Interviewer: A tyrosine on a target helix meets a cluster of hydrophobic side chains from our 72-residue minibinder. The target is a TPR domain-containing protein from Brachyspira.

Target: MKKTIIFLLFICNIIAFSQENFTVPITPSKDQELDKAAGYSTTLSKFDGSMNAYIRLKAYINILDSKGMAALKQHPSYPKLGDVYMYGAIYLTKEFKEDKIIELYKKALELRADPNSNYQLASIYKRKFDAAVKKNDSEKEQEYGKNVYEYLNKYIVLSGNNSKKYQEILEYFSAYK

Starting binder: DEEVADEFFDVDLGEDLDEEYDDETRDIIIIMQMLVVQLFRAKAAGDEAEIERAKKELRRYMRKFRRAMARR

Predicted starting complex, target first:
């Protein structure tokens, strides 16, 4: 199945249901560059996957990084700035190394509590935990297990997903904190 | 019982963490992540039509994901 088909299906569905909503207004600030980034975030559910779309997404991530988290948190639309980081982690998973993807999800969570970012971080750290166990690396096993517990717990709280499976996984990792 | 996001996150975390996914499977995962984001945002907005659409699409892509994993 091709990337183009996946993105076209996504765009069509979003347009059909969101076309009748008004453009979400952005509260102006003294920082026009961050105002533009917040407005840009509202288009990311319609990401077309073109080379120009990836270039633009990376450029906005660089803008946010250059401002620093303290400045981002002061912006009146800071949760939308967090969405730039979250969509960055989702869309750029094939271009960035895992450490960068982890960083993007963590920055997104500093700006907006999001069940998906927490779930994805839990998944990444579970994989790293399994690798640490296989290598008999107890220091990394403890570190990664603690992260699995933290992010999975936050996912469960935010999503309301209290299934037996996730409670069993959470109980297992409670030994790590 | 129509909690599709719950079904998505009921997938074994160990299996979801397999980094050796091919491009097709990774694209399916990206779409599922986007649908989960859309579903939670639609729930927060009370948009029942969008909730139903996102649930339906998420079930479709979860089935595609399970089939892709079964051929491994």
């Amino acid at each position: 199945m091709k990337k183009t088909i996946i993105f076209l299906l996504f765009i069509c569905n979003i347009i059909a249901f969101s076309q009748e909503n008004f453009t979400v207004p952005i509260t102006p600030s003294k920082d026009q560059e961050l105002d533009k980034a917040a407005g840009y975030s509202t288009t990311l559910s319609k990401f077309d996957g073109s080379m120009n779309a990836y270039i633009r997404l990376k450029a906005y991530i660089n803008i946010l990084d250059s401002k620093g988290m303290a400045a981002l948190k002061q912006h009146p639309s800071y949760p939308k700035l967090g969405d730039v980081y979250m969509y960055g982690a989702i869309y750029l998973t094939k271009e960035f190394k895992e450490d960068k993807i982890i960083e993007l999800y963590k920055k997104a969570l500093e700006l907006r509590a999001d069940p998906n970012s927490n779930y994805q971080l839990a998944s990444i750290y579970k994989r790293k935990f399994d690798a640490a166990v296989k290598k008999n690396d107890s220091e990394k096993e403890q570190e990664y297990g603690k992260n699995v517990y933290e992010y999975l717990n936050k996912y469960i709280v935010l999503s309301g997903n209290n299934s037996k499976k996730y409670q069993e996984i959470l109980e297992y990792f409670s030994a790590y904190k | 019982d129509e909690e599709v996001a719950d079904e998505f996150f009921d997938v074994d975390l160990g299996e979801d963490l397999d980094e050796e996914y091919d491009d097709e499977t990774r694209d399916i995962i990206i779409i599922m992540q986007m649908l989960v984001v859309q579903l939670f945002r639609a729930k927060a907005a009370g948009d029942e039509a969008e909730i139903e659409r996102a649930k339906k699409e998420l079930r479709r892509y979860m089935r595609k994901f399970r089939r892709a994993m079964a051929r491994r």

How are variants compared?

Designer: Each is made from the best design so far, the reference, and judged against it. The structures, and every gain, loss or tie in binding, are computed rather than measured.

Interviewer: What does F8K do in the binder's first helix?

Designer: It is predicted to be deleterious, so the reference stands. Binder Phe8 rests against that tyrosine, target Tyr119, and lysine may be a poor substitute for its ring. The variant cannot be placed reliably, so its contacts are unknown.

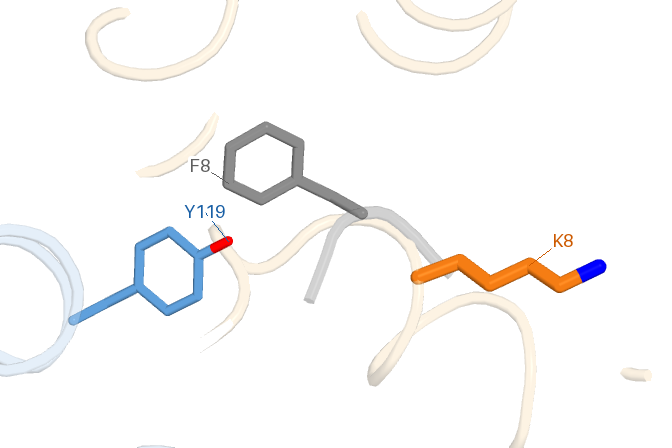
F8K is overlaid on the earlier pose near target Tyr119, with the old side chain gray, the new one orange and target residues blue. These views use one predicted model apiece and draw its polar contacts as dashes; the description keeps to bonds found in a majority of the models.

Interviewer: And D6E with V36F, one in each helix?

Designer: Computed binding goes up, making this the reference. Binder Asp6 only grazes target Asn161, whereas the longer Glu6 hydrogen-bonds to target Ser163 and makes a backbone hydrogen bond with Tyr166. Binder Phe36 reaches target Tyr155, where valine has no stable partner. Extra reach may help, but the pose also shifts, and neither mutation can be credited alone.

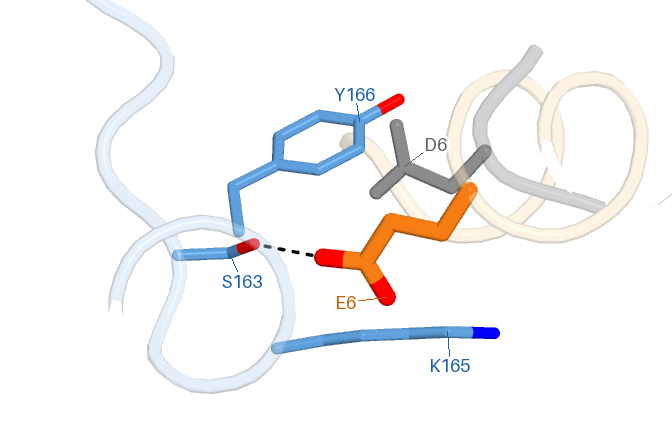
D6E is shown near target Ser163, Lys165 and Tyr166, with the old binder overlaid on the new pose.

Interviewer: What about M34L and F40M in the second helix?

Designer: This variant is predicted to bind far better and becomes the reference. Binder Leu34 keeps methionine's contact with target Tyr91 and adds Phe47, Tyr87 and Ile90, a largely aromatic patch suited to a hydrophobic side chain. Binder Asp27, Ile30 and Ile31 also meet Phe47, although Asp27 loses its salt bridge to target Lys94. Position 40 stays against target Pro115. The broader packing plausibly explains the gain, but either mutation could contribute.

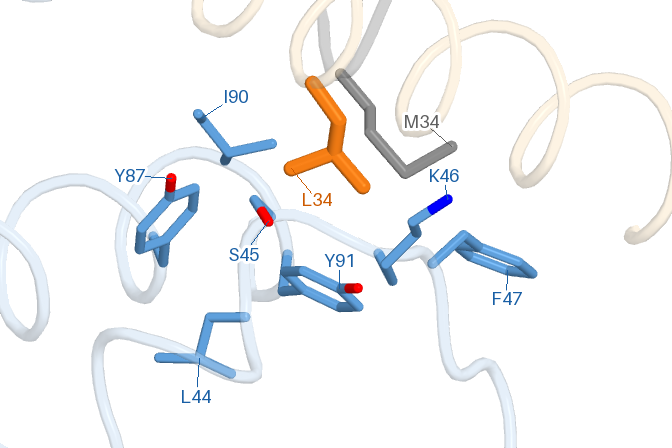
M34L is shown with target Phe47, Tyr87, Ile90 and Tyr91.

Interviewer: How do R26W and I31K fare on that helix?

Designer: Computed binding goes down, and both are dropped. Binder Trp26 keeps arginine's contact with target Lys94 and adds Thr93, but Lys31 gives up isoleucine's contact with target Phe47. Binder Asp27, Ile30 and Leu34 leave that ring too, which may be the real cost.

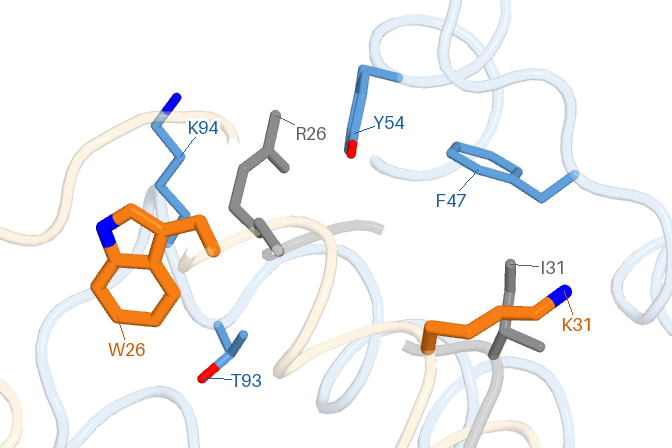
R26W and I31K are shown with target Phe47, Tyr54, Thr93 and Lys94.

Interviewer: And D16G with E20D, in the connecting loop?

Designer: They are predicted to be neutral, leaving the reference unchanged. Binder Asp16 lies against target Arg127, which glycine only brushes, and position 20 has no lasting contact either way. New contacts elsewhere, including a hydrogen bond from binder Gln33 to target Tyr105, may compensate.

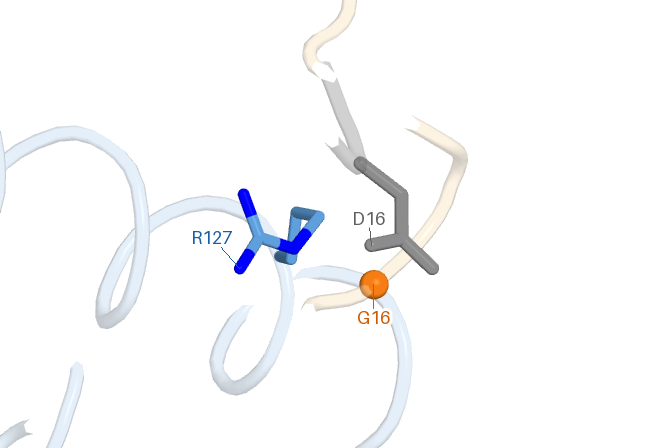
D16G is shown beside target Arg127.

Interviewer: What happens with V11L and V37L?

Designer: The variant is predicted to bind far worse and is set aside. Binder position 11, in the first helix, has no stable contact before or after, while 37, in the second, still meets target Met86 and Asn116. However, binder Asp27, Ile30 and Ile31 lose target Phe47. Perhaps the larger Leu37 displaces its helix, though V11L cannot be excluded.

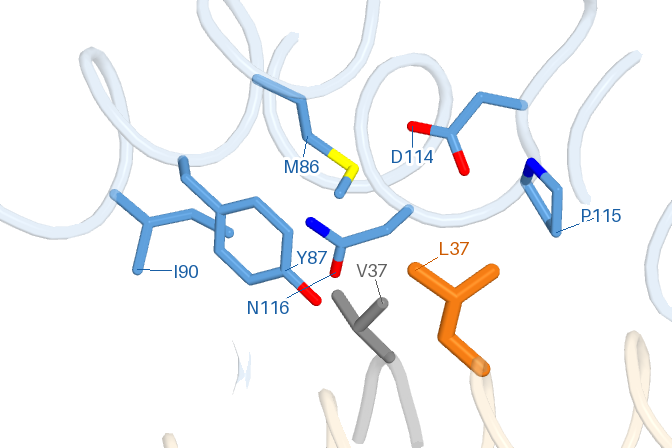
V37L is shown among target Met86, Ile90 and Asn116.

Interviewer: What about M40L alone?

Designer: Computed binding holds level, so methionine stays. Binder Leu40 retains target Pro115 and adds Asn116 and Tyr155, while binder Phe36 loses Asn116. That looks like packing redistributed between neighbours.

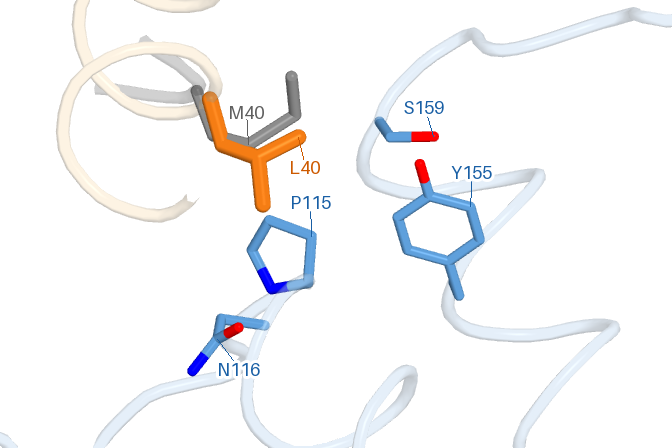
M40L is shown with target Pro115, Asn116, Tyr155 and Ser159.

Interviewer: And F9V, in the first helix?

Designer: It is predicted to be strongly deleterious and is not kept. Binder Phe9 lies against target Tyr119, which the short valine apparently cannot reach. The pose shifts, and binder Asp27 and Ile30 lose target Phe47, suggesting that Phe9 helps seat the whole binder.

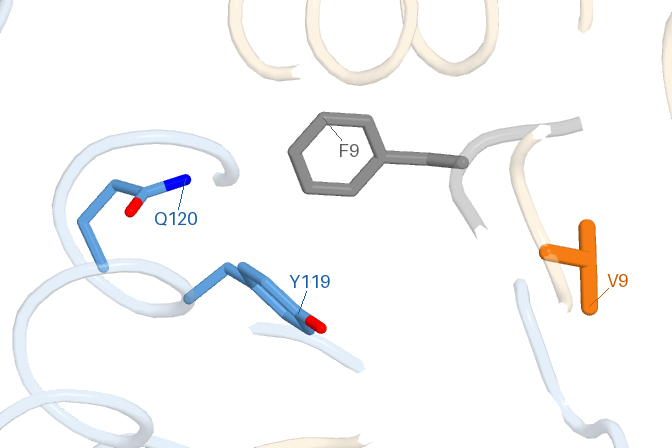
F9V is shown near target Tyr119 and Gln120.

Interviewer: What does M40Q do?

Designer: It is predicted to be neutral, and the reference stands. Binder Gln40 touches target Pro115 just as methionine does, so this position seems to accept a polar side chain of similar length.

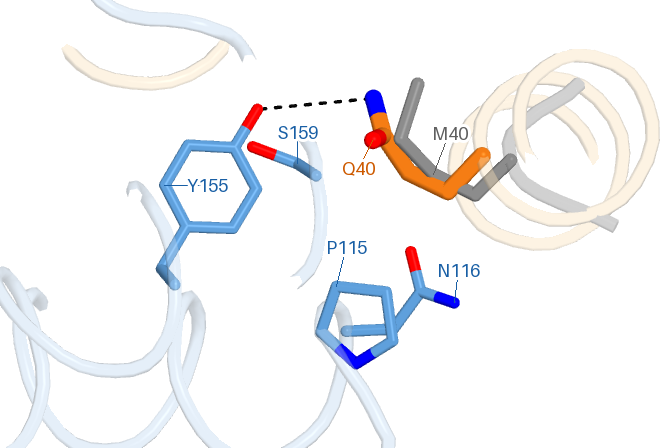
M40Q is shown with target Pro115, Asn116, Tyr155 and Ser159.

Interviewer: How about D12L in the first helix?

Designer: Computed binding goes up, giving a new reference. Binder Asp12 scarcely reaches target Tyr119 and Ser123, whereas leucine settles against both and Gln120, with a backbone hydrogen bond to Arg127. Binder Ala5 and Glu6 gain backbone hydrogen bonds too. Leucine probably suits this surface because it can pack without burying a charge.

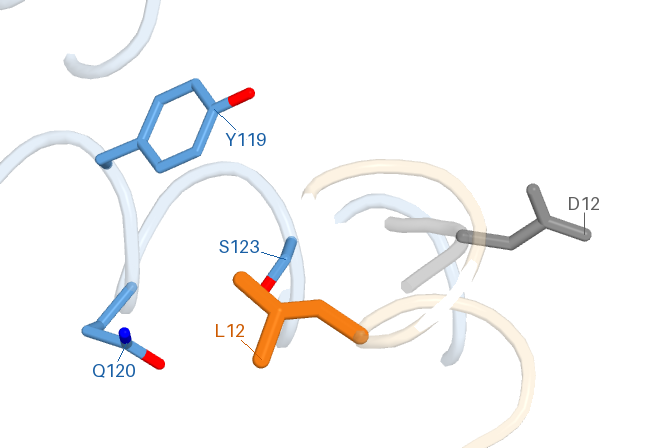
D12L is shown near target Tyr119, Gln120 and Ser123, with the old binder overlaid on the new pose.

Interviewer: And E15I in the loop?

Designer: It is predicted to be beneficial and is carried forward. Binder position 15 makes a backbone hydrogen bond with target Arg127 either way. Binder Leu12 loses its own, and binder Asp18 approaches the similarly charged target Glu98. These contacts do not explain the gain.

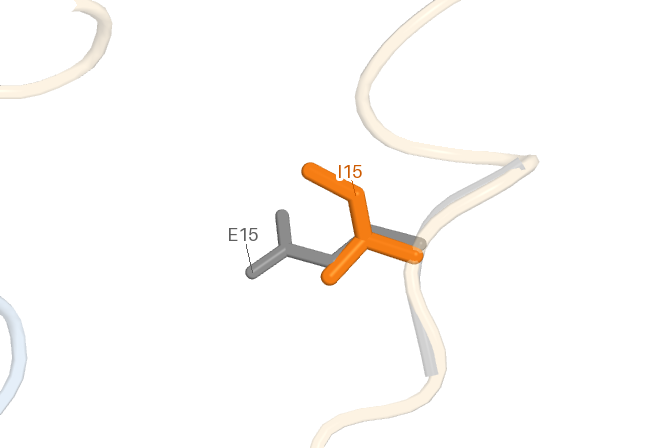
E15I is shown with no target residue close enough to draw.

Interviewer: What about L13R, near the first helix's end?

Designer: Computed binding goes down sharply, so leucine stays. Both side chains touch target Ser123 and Lys126, but arginine brings a positive charge beside that lysine. Repulsion is a likely cause, and distant contacts also disappear, including binder Met40 with target Pro115.

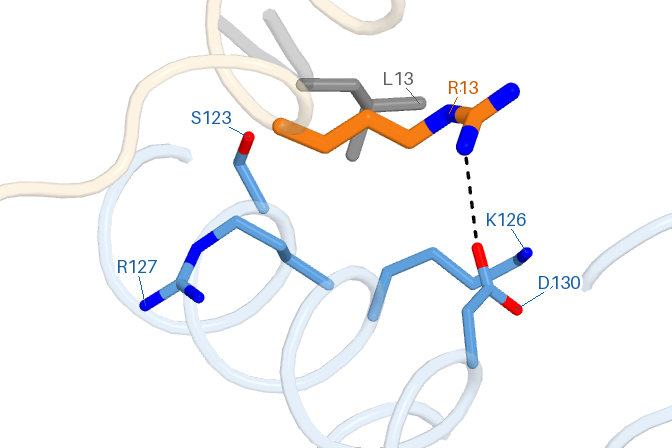
L13R is shown with target Ser123, Lys126, Arg127 and Asp130.

Interviewer: And D16L together with K43G?

Designer: The pair is predicted to bind far worse and is dropped. In the binder's loop, Leu16 removes a negative charge near target Glu98 but finds no partner. In the second helix, Gly43 loses lysine's hydrogen bond to target Asn161. Glycine may also destabilize the helix, but the two mutations' effects cannot be separated.

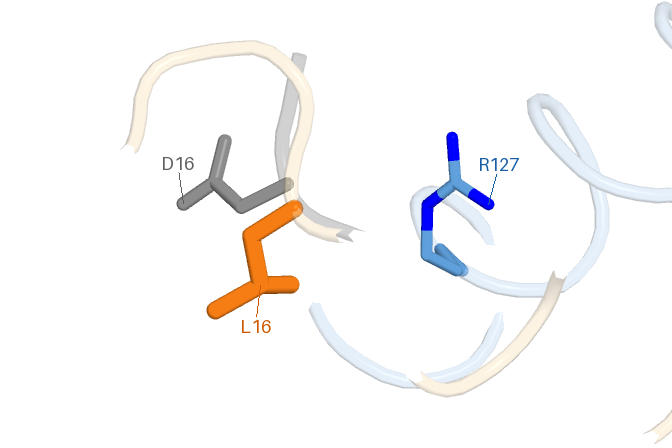
D16L is shown beside target Arg127.

Interviewer: What does D1L do at the binder's tip?

Designer: It is predicted to be neutral and is not adopted. Aspartate only skims target Asn161 and leucine makes no lasting contact, so little seems at stake.

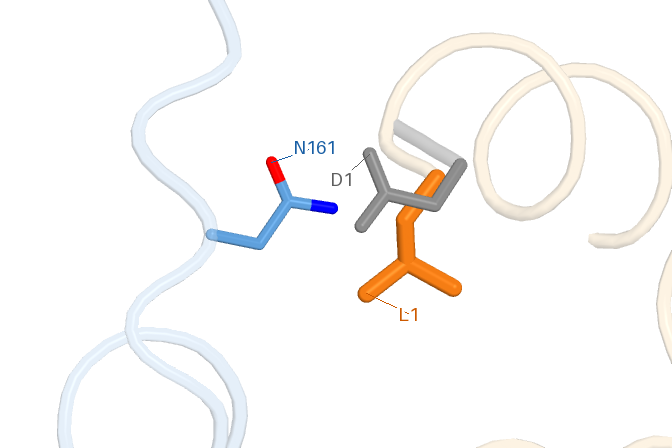
D1L is shown near target Asn161.

Interviewer: And A5M in the first helix?

Designer: Computed binding is essentially unchanged, so alanine remains. Both residues make a backbone hydrogen bond with target Tyr119, which presumably needs no particular side chain.

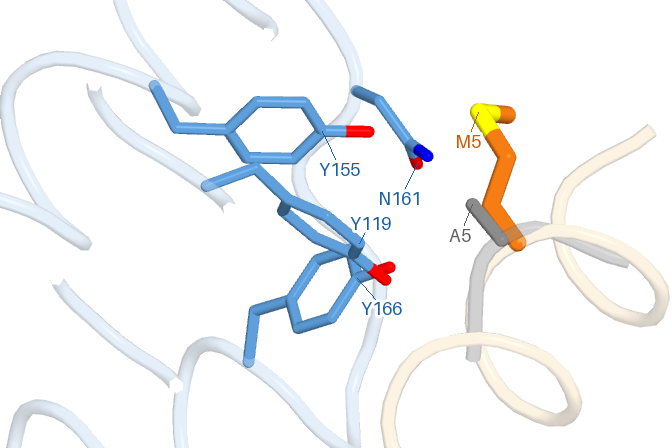
A5M is shown with target Tyr119, Tyr155, Asn161 and Tyr166.

Interviewer: How do D18Q and R41Q fare?

Designer: Together they are predicted to be neutral, and the reference holds. In the second helix, binder Arg41 forms salt bridges with target Asp83 and Asp114 but sits near the positive Arg112; glutamine merely brushes target Tyr87. In the loop, binder Gln18 sheds both a hydrogen bond and a charge conflict with target Glu98. Lost attraction and relieved repulsion may cancel.

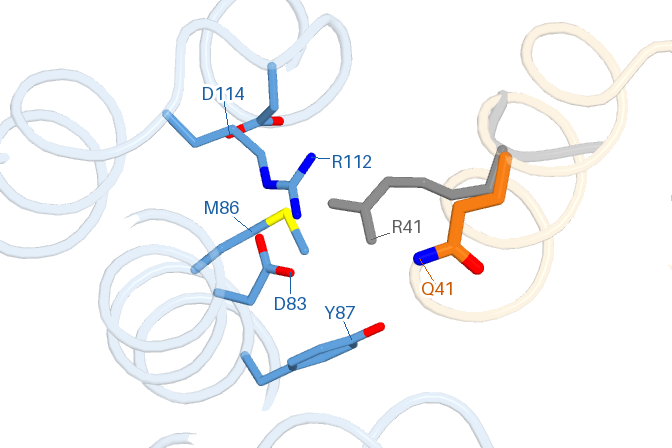
R41Q is shown with target Asp83, Tyr87, Arg112 and Asp114.

Interviewer: What about F36H with K43T?

Designer: Computed binding stays about level, and neither is kept. Binder Phe36 contacts target Asn116, Tyr119 and Tyr155; histidine retains Tyr119 and hydrogen-bonds to Asn116. Binder Thr43 loses the bond to target Asn161, suggesting that this loss alone does not explain the earlier variant containing K43G.

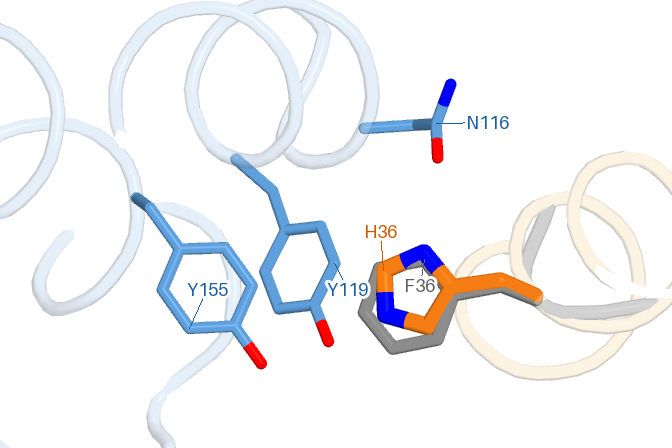
F36H is shown with target Asn116, Tyr119 and Tyr155.

Interviewer: And D27N with L34V?

Designer: This variant is predicted to be neutral, so the reference remains. Binder Asn27 touches target Phe47 as aspartate does, while Val34 keeps only target Tyr91. Leucine's wider contacts therefore seem dispensable here, a caution against crediting M34L alone earlier.

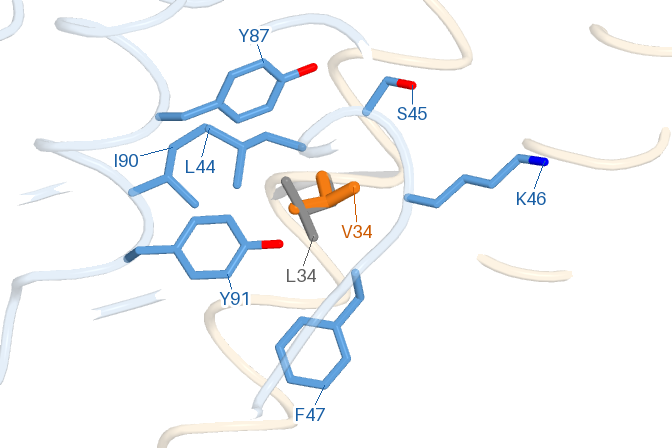
L34V is shown with target Phe47, Tyr87, Ile90 and Tyr91.

Interviewer: Which design is best overall?

Designer: The one carrying D6E, D12L, E15I, M34L, V36F and F40M, which is predicted to bind far better than the start, with a confidently modelled interface.

Its sequence: DEEVAEEFFDVLLGIDLDEEYDDETRDIIIIMQLLFVQLMRAKAAGDEAEIERAKKELRRYMRKFRRAMARR

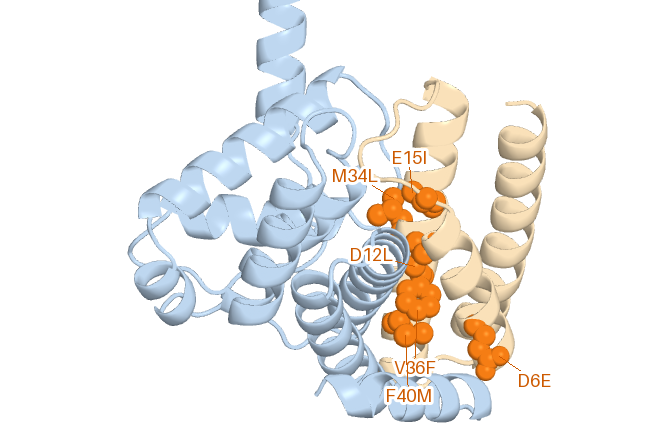
The final complex shows the target in pale blue and the binder in pale orange, with side chains that differ from the start as orange spheres.

Interviewer: What does this target want from a binder?

Designer: The predictions favor a hydrophobic first-helix face along target Tyr119 and Ser123, with phenylalanine at binder positions 8 and 9 and leucine at 12 and 13, followed by isoleucine at 15 in the loop. On the second helix, they favor aliphatic residues at 30, 31 and 34 around target Phe47 and Tyr91. Binder Glu6 and a ring at 36 are supported jointly, while 40 accepts methionine, leucine or glutamine.

They disfavor lysine at binder position 8, a small residue at 9 and positive charge at 13. Less certainly, since the evidence comes from pairs, they argue against charge at 31, extra bulk at 37 and glycine at 43.